Minibinder design against Sulfurihydrogenibium FlgN

The target is the FlgN protein from Sulfurihydrogenibium.

Target sequence: MDKIEKILENLINLLEKENKLLINAINDDKAPEEIMKIVEEKQSLLSELANFEVKDFENLSPTLKEKINKIKELTAINQTIASSNLNLIEEIFQAVFQSATTYSLEGESKKSSGVLLNKKI

Starting binder sequence: KKLKKMRKRIKKLAKEIEELAEEAAEILAEDDDDDDEEKKAKKLKYFLIAFSLYQELDVDIIEFLDFIEEQ

Predicted starting complex, target first:
Amino acid sequence: MDKIEKILENLINLLEKENKLLINAINDDKAPEEIMKIVEEKQSLLSELANFEVKDFENLSPTLKEKINKIKELTAINQTIASSNLNLIEEIFQAVFQSATTYSLEGESKKSSGVLLNKKI
Amino acid sequence: KKLKKMRKRIKKLAKEIEELAEEAAEILAEDDDDDDEEKKAKKLKYFLIAFSLYQELDVDIIEFLDFIEEQ
């Protein structure tokens, strides 16, 4: 397997692993750690790919183009799931801090208001 | 020349990822037996930090893939 092809294949495998983690991220206490590990691995693969010369990317084979399209497809899917998770996480974050204030808990230096929850919509 | 610009940006992002990963590891390594809610909030904060890097990395990956397809 060509070295560039191997890098692209490794990236596809990471994106498939990422997809599974993102689907379960809200219910998995380890998901943030695992996703960050995948991000670090994806960055490493991109850095390896960037070390090639321009001439190495001339006349891409159909196999390489297929892998590139797969990477773009998986990335778009994962971005959609991640955005949905982020929105849900932000809602949970707001509810947690509003609940702590509303319960009249004397949290140390917790002087934020419940305004965010009252602002709704 | 475009490749050199992309390499420089990729290296910058790699440093940012490394720095945030170290910060996030400190947050997750806290083993305080506080409320479940407070521990949950710390993990959510880590998730929000990771999403910023996650989006920047995907943009860089797609831009690089577009670059190599143009060659």

All structures and binding outcomes here come from computational prediction, not measurement.

The first trial is I17W+Y54I, and predicted affinity is essentially unchanged. Binder Trp17 keeps the contacts with target Val39 and Glu40 but loses Met36 and Gln43. Binder Ile54 cannot make the tyrosine's hydrogen bond to target Glu18, and trades Val39 and Ala82 for Ile35. A new salt bridge from binder Lys43 to target Asp29 may offset these losses. The starting design remains the incumbent.

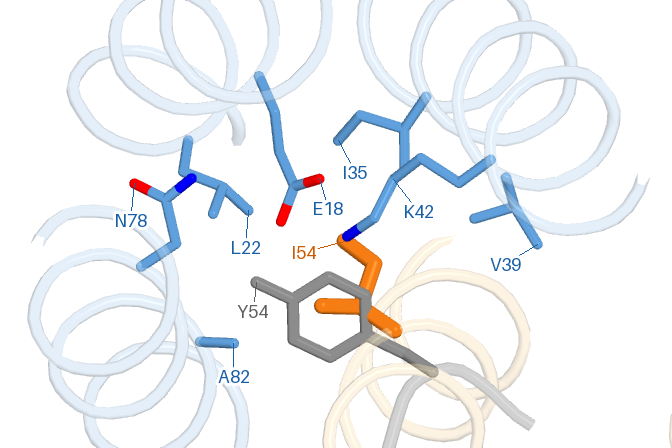
Y54I near target Glu18, Ile35 and Val39, with the old side chain gray, the new one orange and target residues blue. In every panel, a dashed line is a polar contact in that particular model; the text counts only contacts that most of the models share.

Next, A14L+F67L gives a predicted loss of affinity. Binder Ala14 rests against target Gln43, and binder Phe67 only grazes target Val54 and Phe57. The variant cannot be placed reliably on the target, so there are no new contacts to explain the loss. Both changes are dropped.

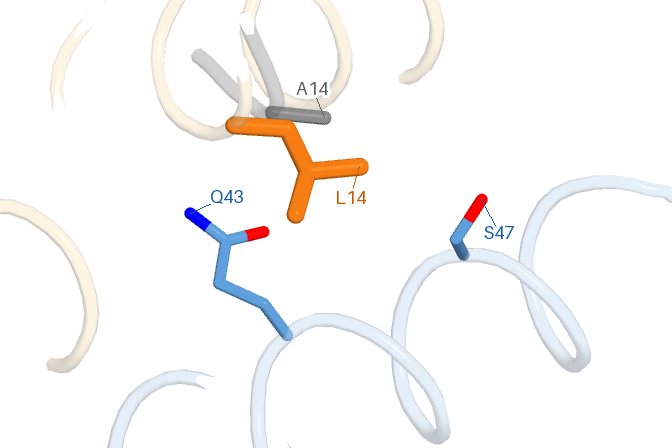
A14L beside target Gln43 and Ser47.

The Y46F+F51L variant looks like an improvement in the prediction. Binder Tyr46 lies against target Pro32 and Met36, whereas phenylalanine here only brushes Pro32. Leu51, also on the binder's second helix, keeps target Asn85 and Leu86 and exchanges Ala82 for Ile35. Binder Ala50, Tyr54 and Gln55 all gain contacts, suggesting that slimmer side chains let the helix settle better. The pair is carried forward.

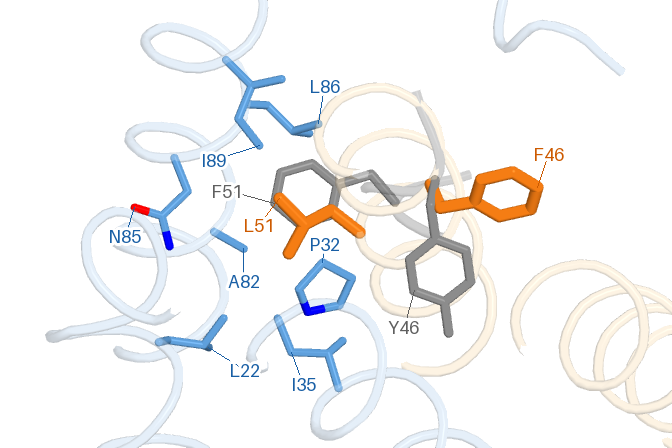
F51L and Y46F among target Pro32, Ile35, Asn85 and Leu86.

L20A+S52E raises predicted affinity and gives a new incumbent. Shortening binder Leu20 leaves little of its contact with target Met36, and neither serine nor glutamate at binder position 52 touches the target consistently. Binder Ala50 gains target Ile35, but the contacts do not really explain the improvement.

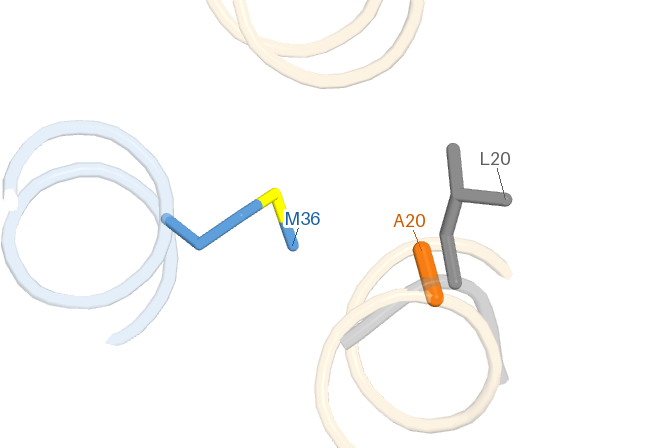
L20A next to target Met36.

The A14E+I61V variant is predicted to bind about as well as the incumbent. Binder Glu14 meets target Gln43 as alanine does, and binder Val61 retains the isoleucine's contacts with target Lys42 and Leu46. The smaller branched side chain seems sufficient there, but neither change is kept.

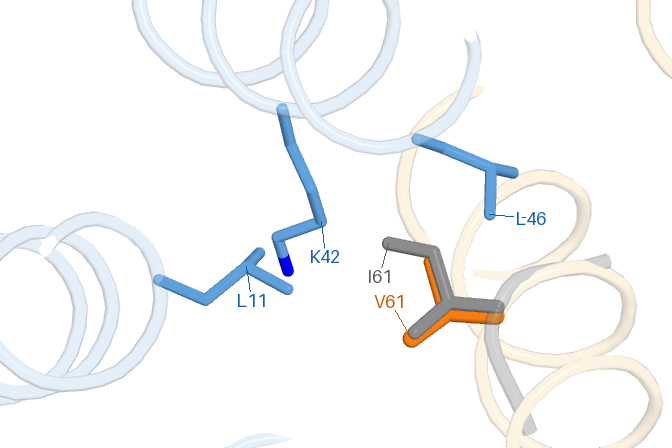
I61V with target Leu11, Lys42 and Leu46.

L48K+Y54S is predicted to enhance affinity. Binder Lys48 keeps target Leu86 but gives up the leucine's contacts with Ile89 and Phe93. Binder Ser54 sheds the ring's contacts with target Leu22, Val39 and Ala82, while hydrogen bonding to both Glu18 and Lys42. Binder Gln55 gains a hydrogen bond to the backbone of target Gln79. A small hydroxyl group plausibly suits the charged pair better than a ring or the nonpolar isoleucine tried earlier, although serine is not tested alone. Both changes join the incumbent.

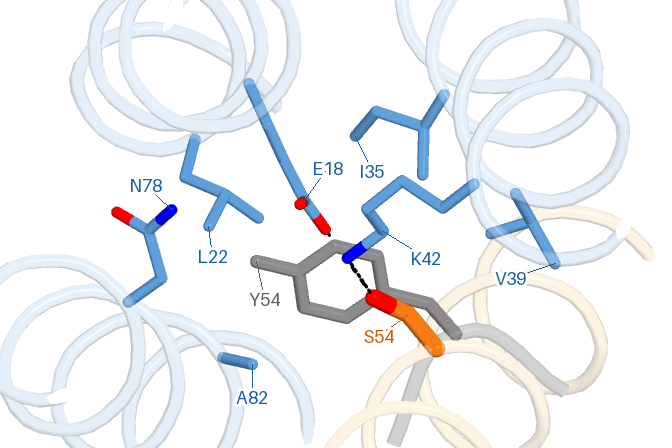
Y54S with target Glu18, Leu22, Val39 and Lys42.

Predicted affinity after A25R is improved. Binder Ala25, on the first helix, has no consistent partner, but arginine is long enough to form a salt bridge with target Glu40. Binder Ala21 also gains target Met36, while binder Leu28 loses target Glu33. As this change is made alone, the gain belongs to it, most likely through the new charge pairing. Arg25 is carried forward.

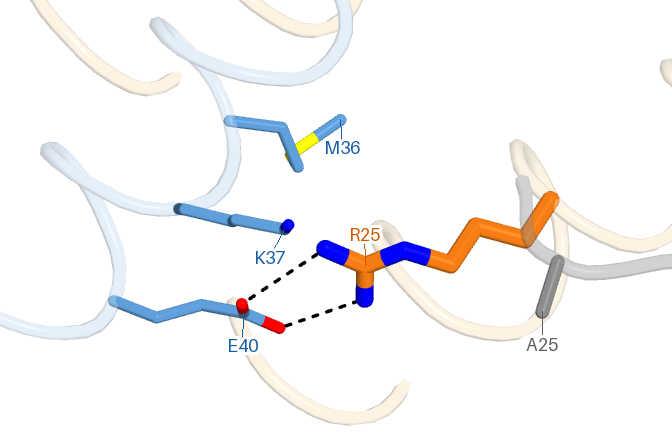
A25R near target Met36, Lys37 and Glu40.

L57I yields predicted parity with the incumbent. Binder Leu57 touches target Val39, Lys42 and Gln43, and isoleucine keeps the latter two. The site appears to tolerate a shift in the side chain's branch point without rewarding it, and leucine stays.

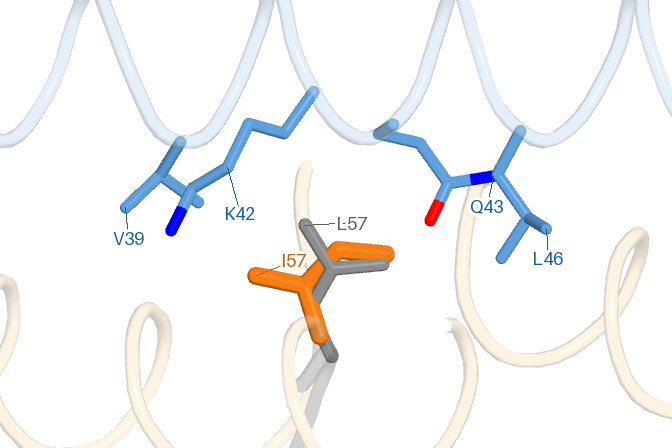
L57I among target Val39, Lys42, Gln43 and Leu46.

The R7F variant looks like a step backward in the prediction. Binder Arg7 hydrogen bonds to the backbone of target Ala50 and Phe52 and forms a salt bridge with Glu53. Phenylalanine retains only a contact with Ala50. The binder's C-terminal end also shifts, with its Ile68 losing target Leu49 and Leu60 and its Gln71 losing target Phe57. A nonpolar ring seems a poor match for backbone oxygens and an acidic neighbor. Arginine stays.

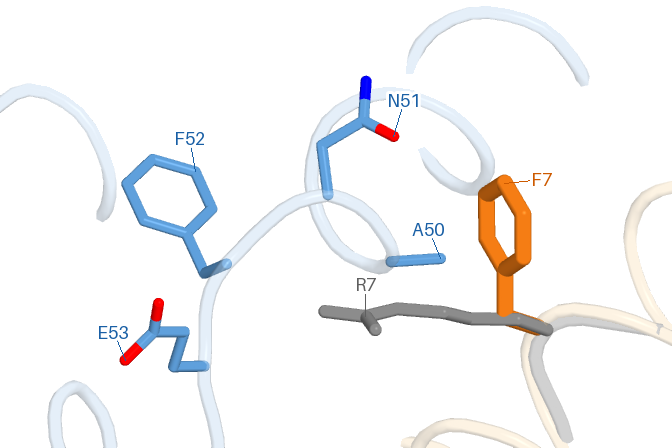
R7F beside target Ala50, Asn51, Phe52 and Glu53.

L65I leaves predicted affinity about where it is. Either residue at binder position 65 sits against target Ile68 and Ile71. Isoleucine adds target Lys72, while binder Glu69 loses target Ile68. This hydrophobic patch seems to accept both shapes, and the incumbent stands.

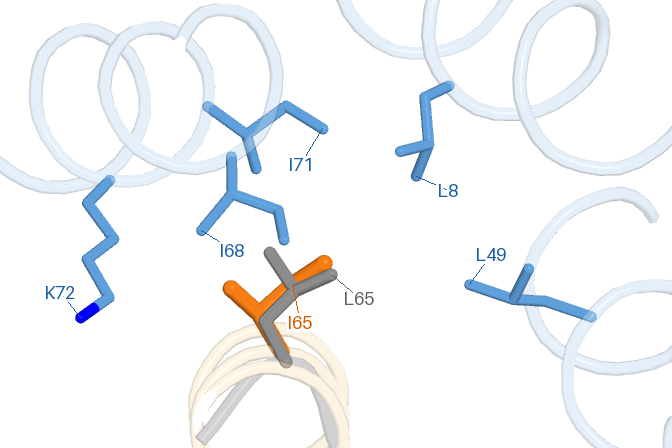
L65I with target Ile68, Ile71 and Lys72.

The E37V+L51I variant is predicted to bind worse. Binder Glu37 skims target Val96, and valine instead meets Phe97. Binder Ile51 keeps target Ala82 and Leu86 but loses Asn85, as does binder Phe47, and the salt bridge from binder Arg7 to target Glu53 disappears. Isoleucine's branching near the backbone may fit less well here, but the loss of the glutamate could also be responsible. Neither change is kept.

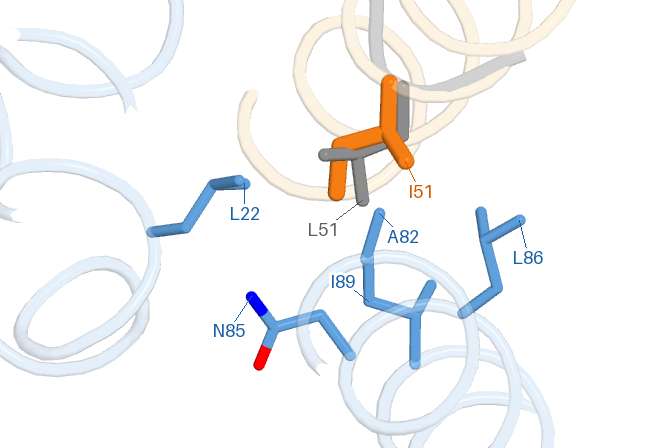
L51I among target Ala82, Asn85 and Leu86.

A14Y+L28V is predicted to preserve affinity. Binder Tyr14 contacts target Gln43 just as alanine does, and binder Val28 gives up the leucine's marginal contact with target Glu33. Room for a tyrosine suggests that bulk at position 14 does not by itself explain the A14L+F67L result. The incumbent is retained.

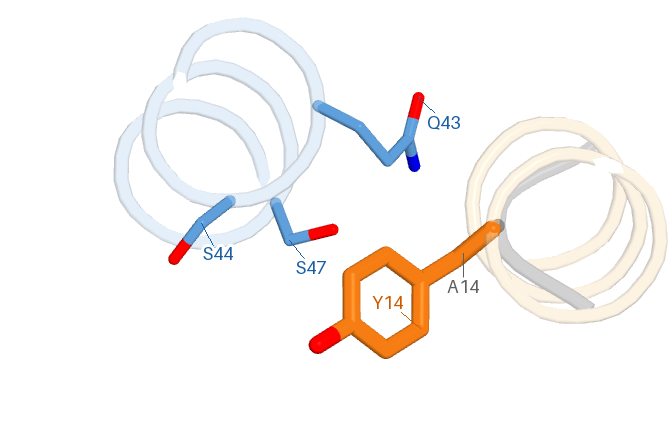
A14Y next to target Gln43, Ser44 and Ser47.

Predicted affinity after F47L+D60N is improved. Binder Leu47 keeps target Ala25, Pro32 and Ile89, releases Ile35 and Asn85, and picks up Ile26. Nearby, binder Lys40 gains a hydrogen bond to the backbone of target Ile26, and binder Lys43 forms a salt bridge with target Asp29. Binder position 60 only grazes target Leu46 before and after. The smaller leucine may let this end of the helix approach the target loop, though removing the aspartate's charge could also contribute. Both changes are carried forward.

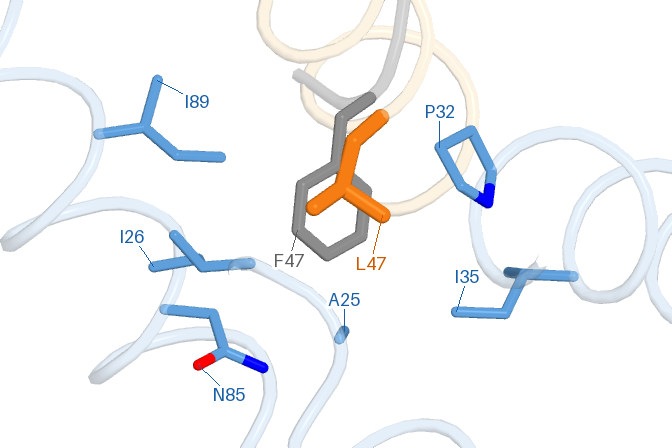
F47L among target Ala25, Ile26, Pro32 and Ile89.

R7K+L44I comes out at predicted parity and is not adopted. Binder Lys7 still touches target Ala50 but lacks the arginine's backbone hydrogen bonds. Binder Ile44 keeps target Phe93 and trades Ile26 and Ile92 for Ile89. Set beside R7F, this suggests that a flexible, positive side chain matters more at position 7 than those particular hydrogen bonds.

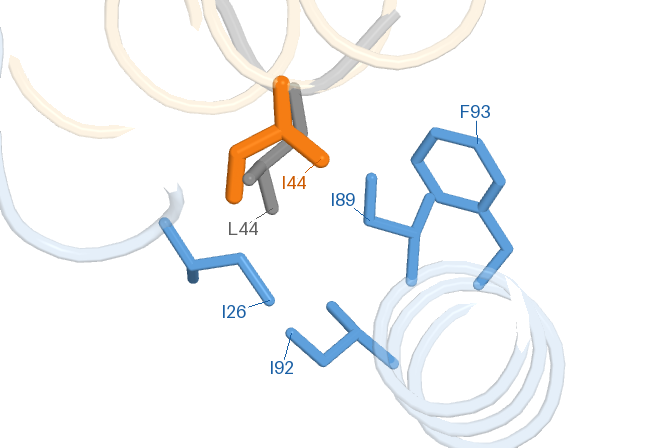
L44I with target Ile26, Ile89, Ile92 and Phe93.

The A14G+Q55K variant looks like a wash in the prediction. Binder Gly14 has little contact left with target Gln43, though the backbone of binder Ile10 gains a hydrogen bond to it. Binder Lys55 loses the glutamine's side-chain hydrogen bonds to target Gln79, but still lies against Gln79 and Ala82 and bonds to Ser83. Either long polar residue seems workable, and the incumbent stays.

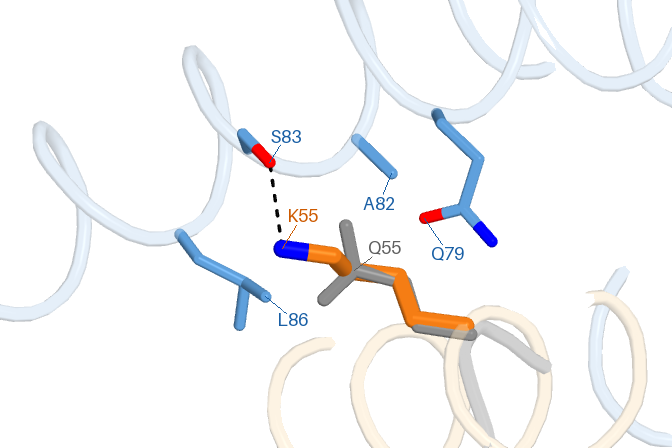
Q55K beside target Gln79, Ala82 and Ser83.

A14G+Q71W lowers predicted affinity sharply. Binder Gly14 again withdraws from target Gln43. The binder's terminal Gln71 touches target Val54 and Phe57, whereas tryptophan keeps only Val54. Distant contacts suffer too: binder Lys40 and Leu44 lose target Ile26, and binder Gln55 loses a hydrogen bond to target Gln79. Since glycine is tolerated alongside Q55K, the bulky tryptophan is the likelier cause, perhaps by displacing the helix, but it is not tested alone. The pair is discarded.

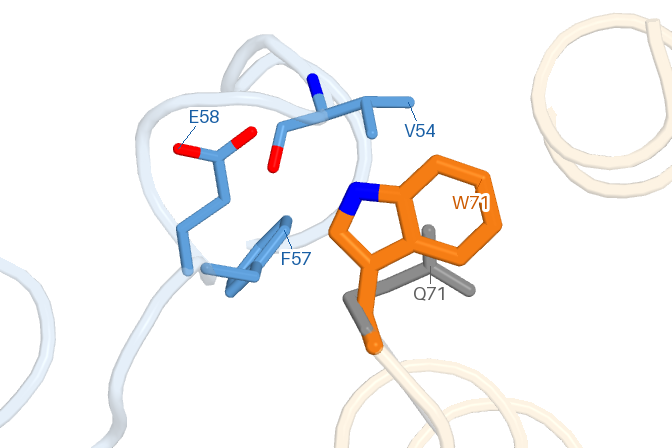
Q71W near target Val54, Phe57 and Glu58.

The best design overall is the incumbent carrying L20A+A25R+Y46F+F47L+L48K+F51L+S52E+Y54S+D60N. It is predicted to bind far better than the starting design, with a confidently modelled interface.

Final binder sequence: KKLKKMRKRIKKLAKEIEEAAEEAREILAEDDDDDDEEKKAKKLKFLKIALELSQELDVNIIEFLDFIEEQ

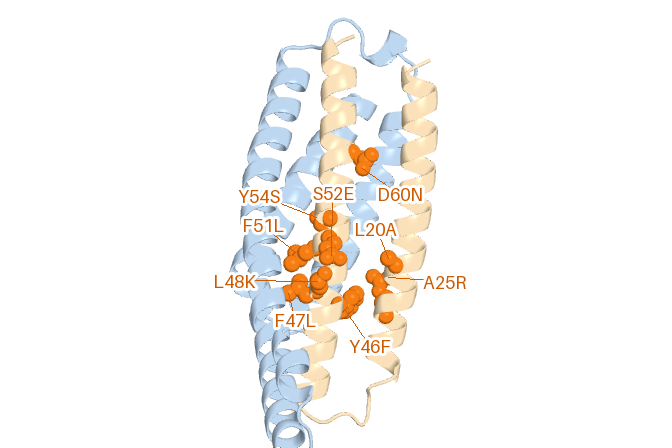
The final complex, with the target pale blue, the binder pale orange and side chains that differ from the start as orange spheres.

The predictions favor a long second helix with moderately sized hydrophobic side chains. Binder Leu44, Leu47 and Leu51 cover the target surface formed by Ile26, Pro32, Ile35, Leu86, Ile89 and Phe93. Leucine is preferred to phenylalanine at 47 and 51, though each result comes from a paired change. Binder positions 57, 61 and 65 accept similar aliphatic residues against target Lys42, Leu46, Ile68 and Ile71. Binder Phe64 and Ile68 cover target Leu49 and Phe57, but are untested.

Around these, the predictions favor matched polar groups: a small hydroxyl at binder position 54 for target Glu18 and Lys42, a long polar residue at 55 for target Gln79 and Ser83, and a positive residue at 7 near target Ala50 and Glu53. Binder Arg25, which pairs with target Glu40 and Glu33 in the final model, is the only gain traced to a single change. Binder Lys40 and Lys43 pair with target Asp29, binder Asp58 with target Lys42, and binder Asp66 and Glu69 with target Lys72.

The predictions argue against phenylalanine at binder position 7 and, less directly, tryptophan at 71, and against the pairs A14L+F67L and E37V+L51I. Added bulk at binder positions 14 and 17 brings no predicted benefit in the pairs tried.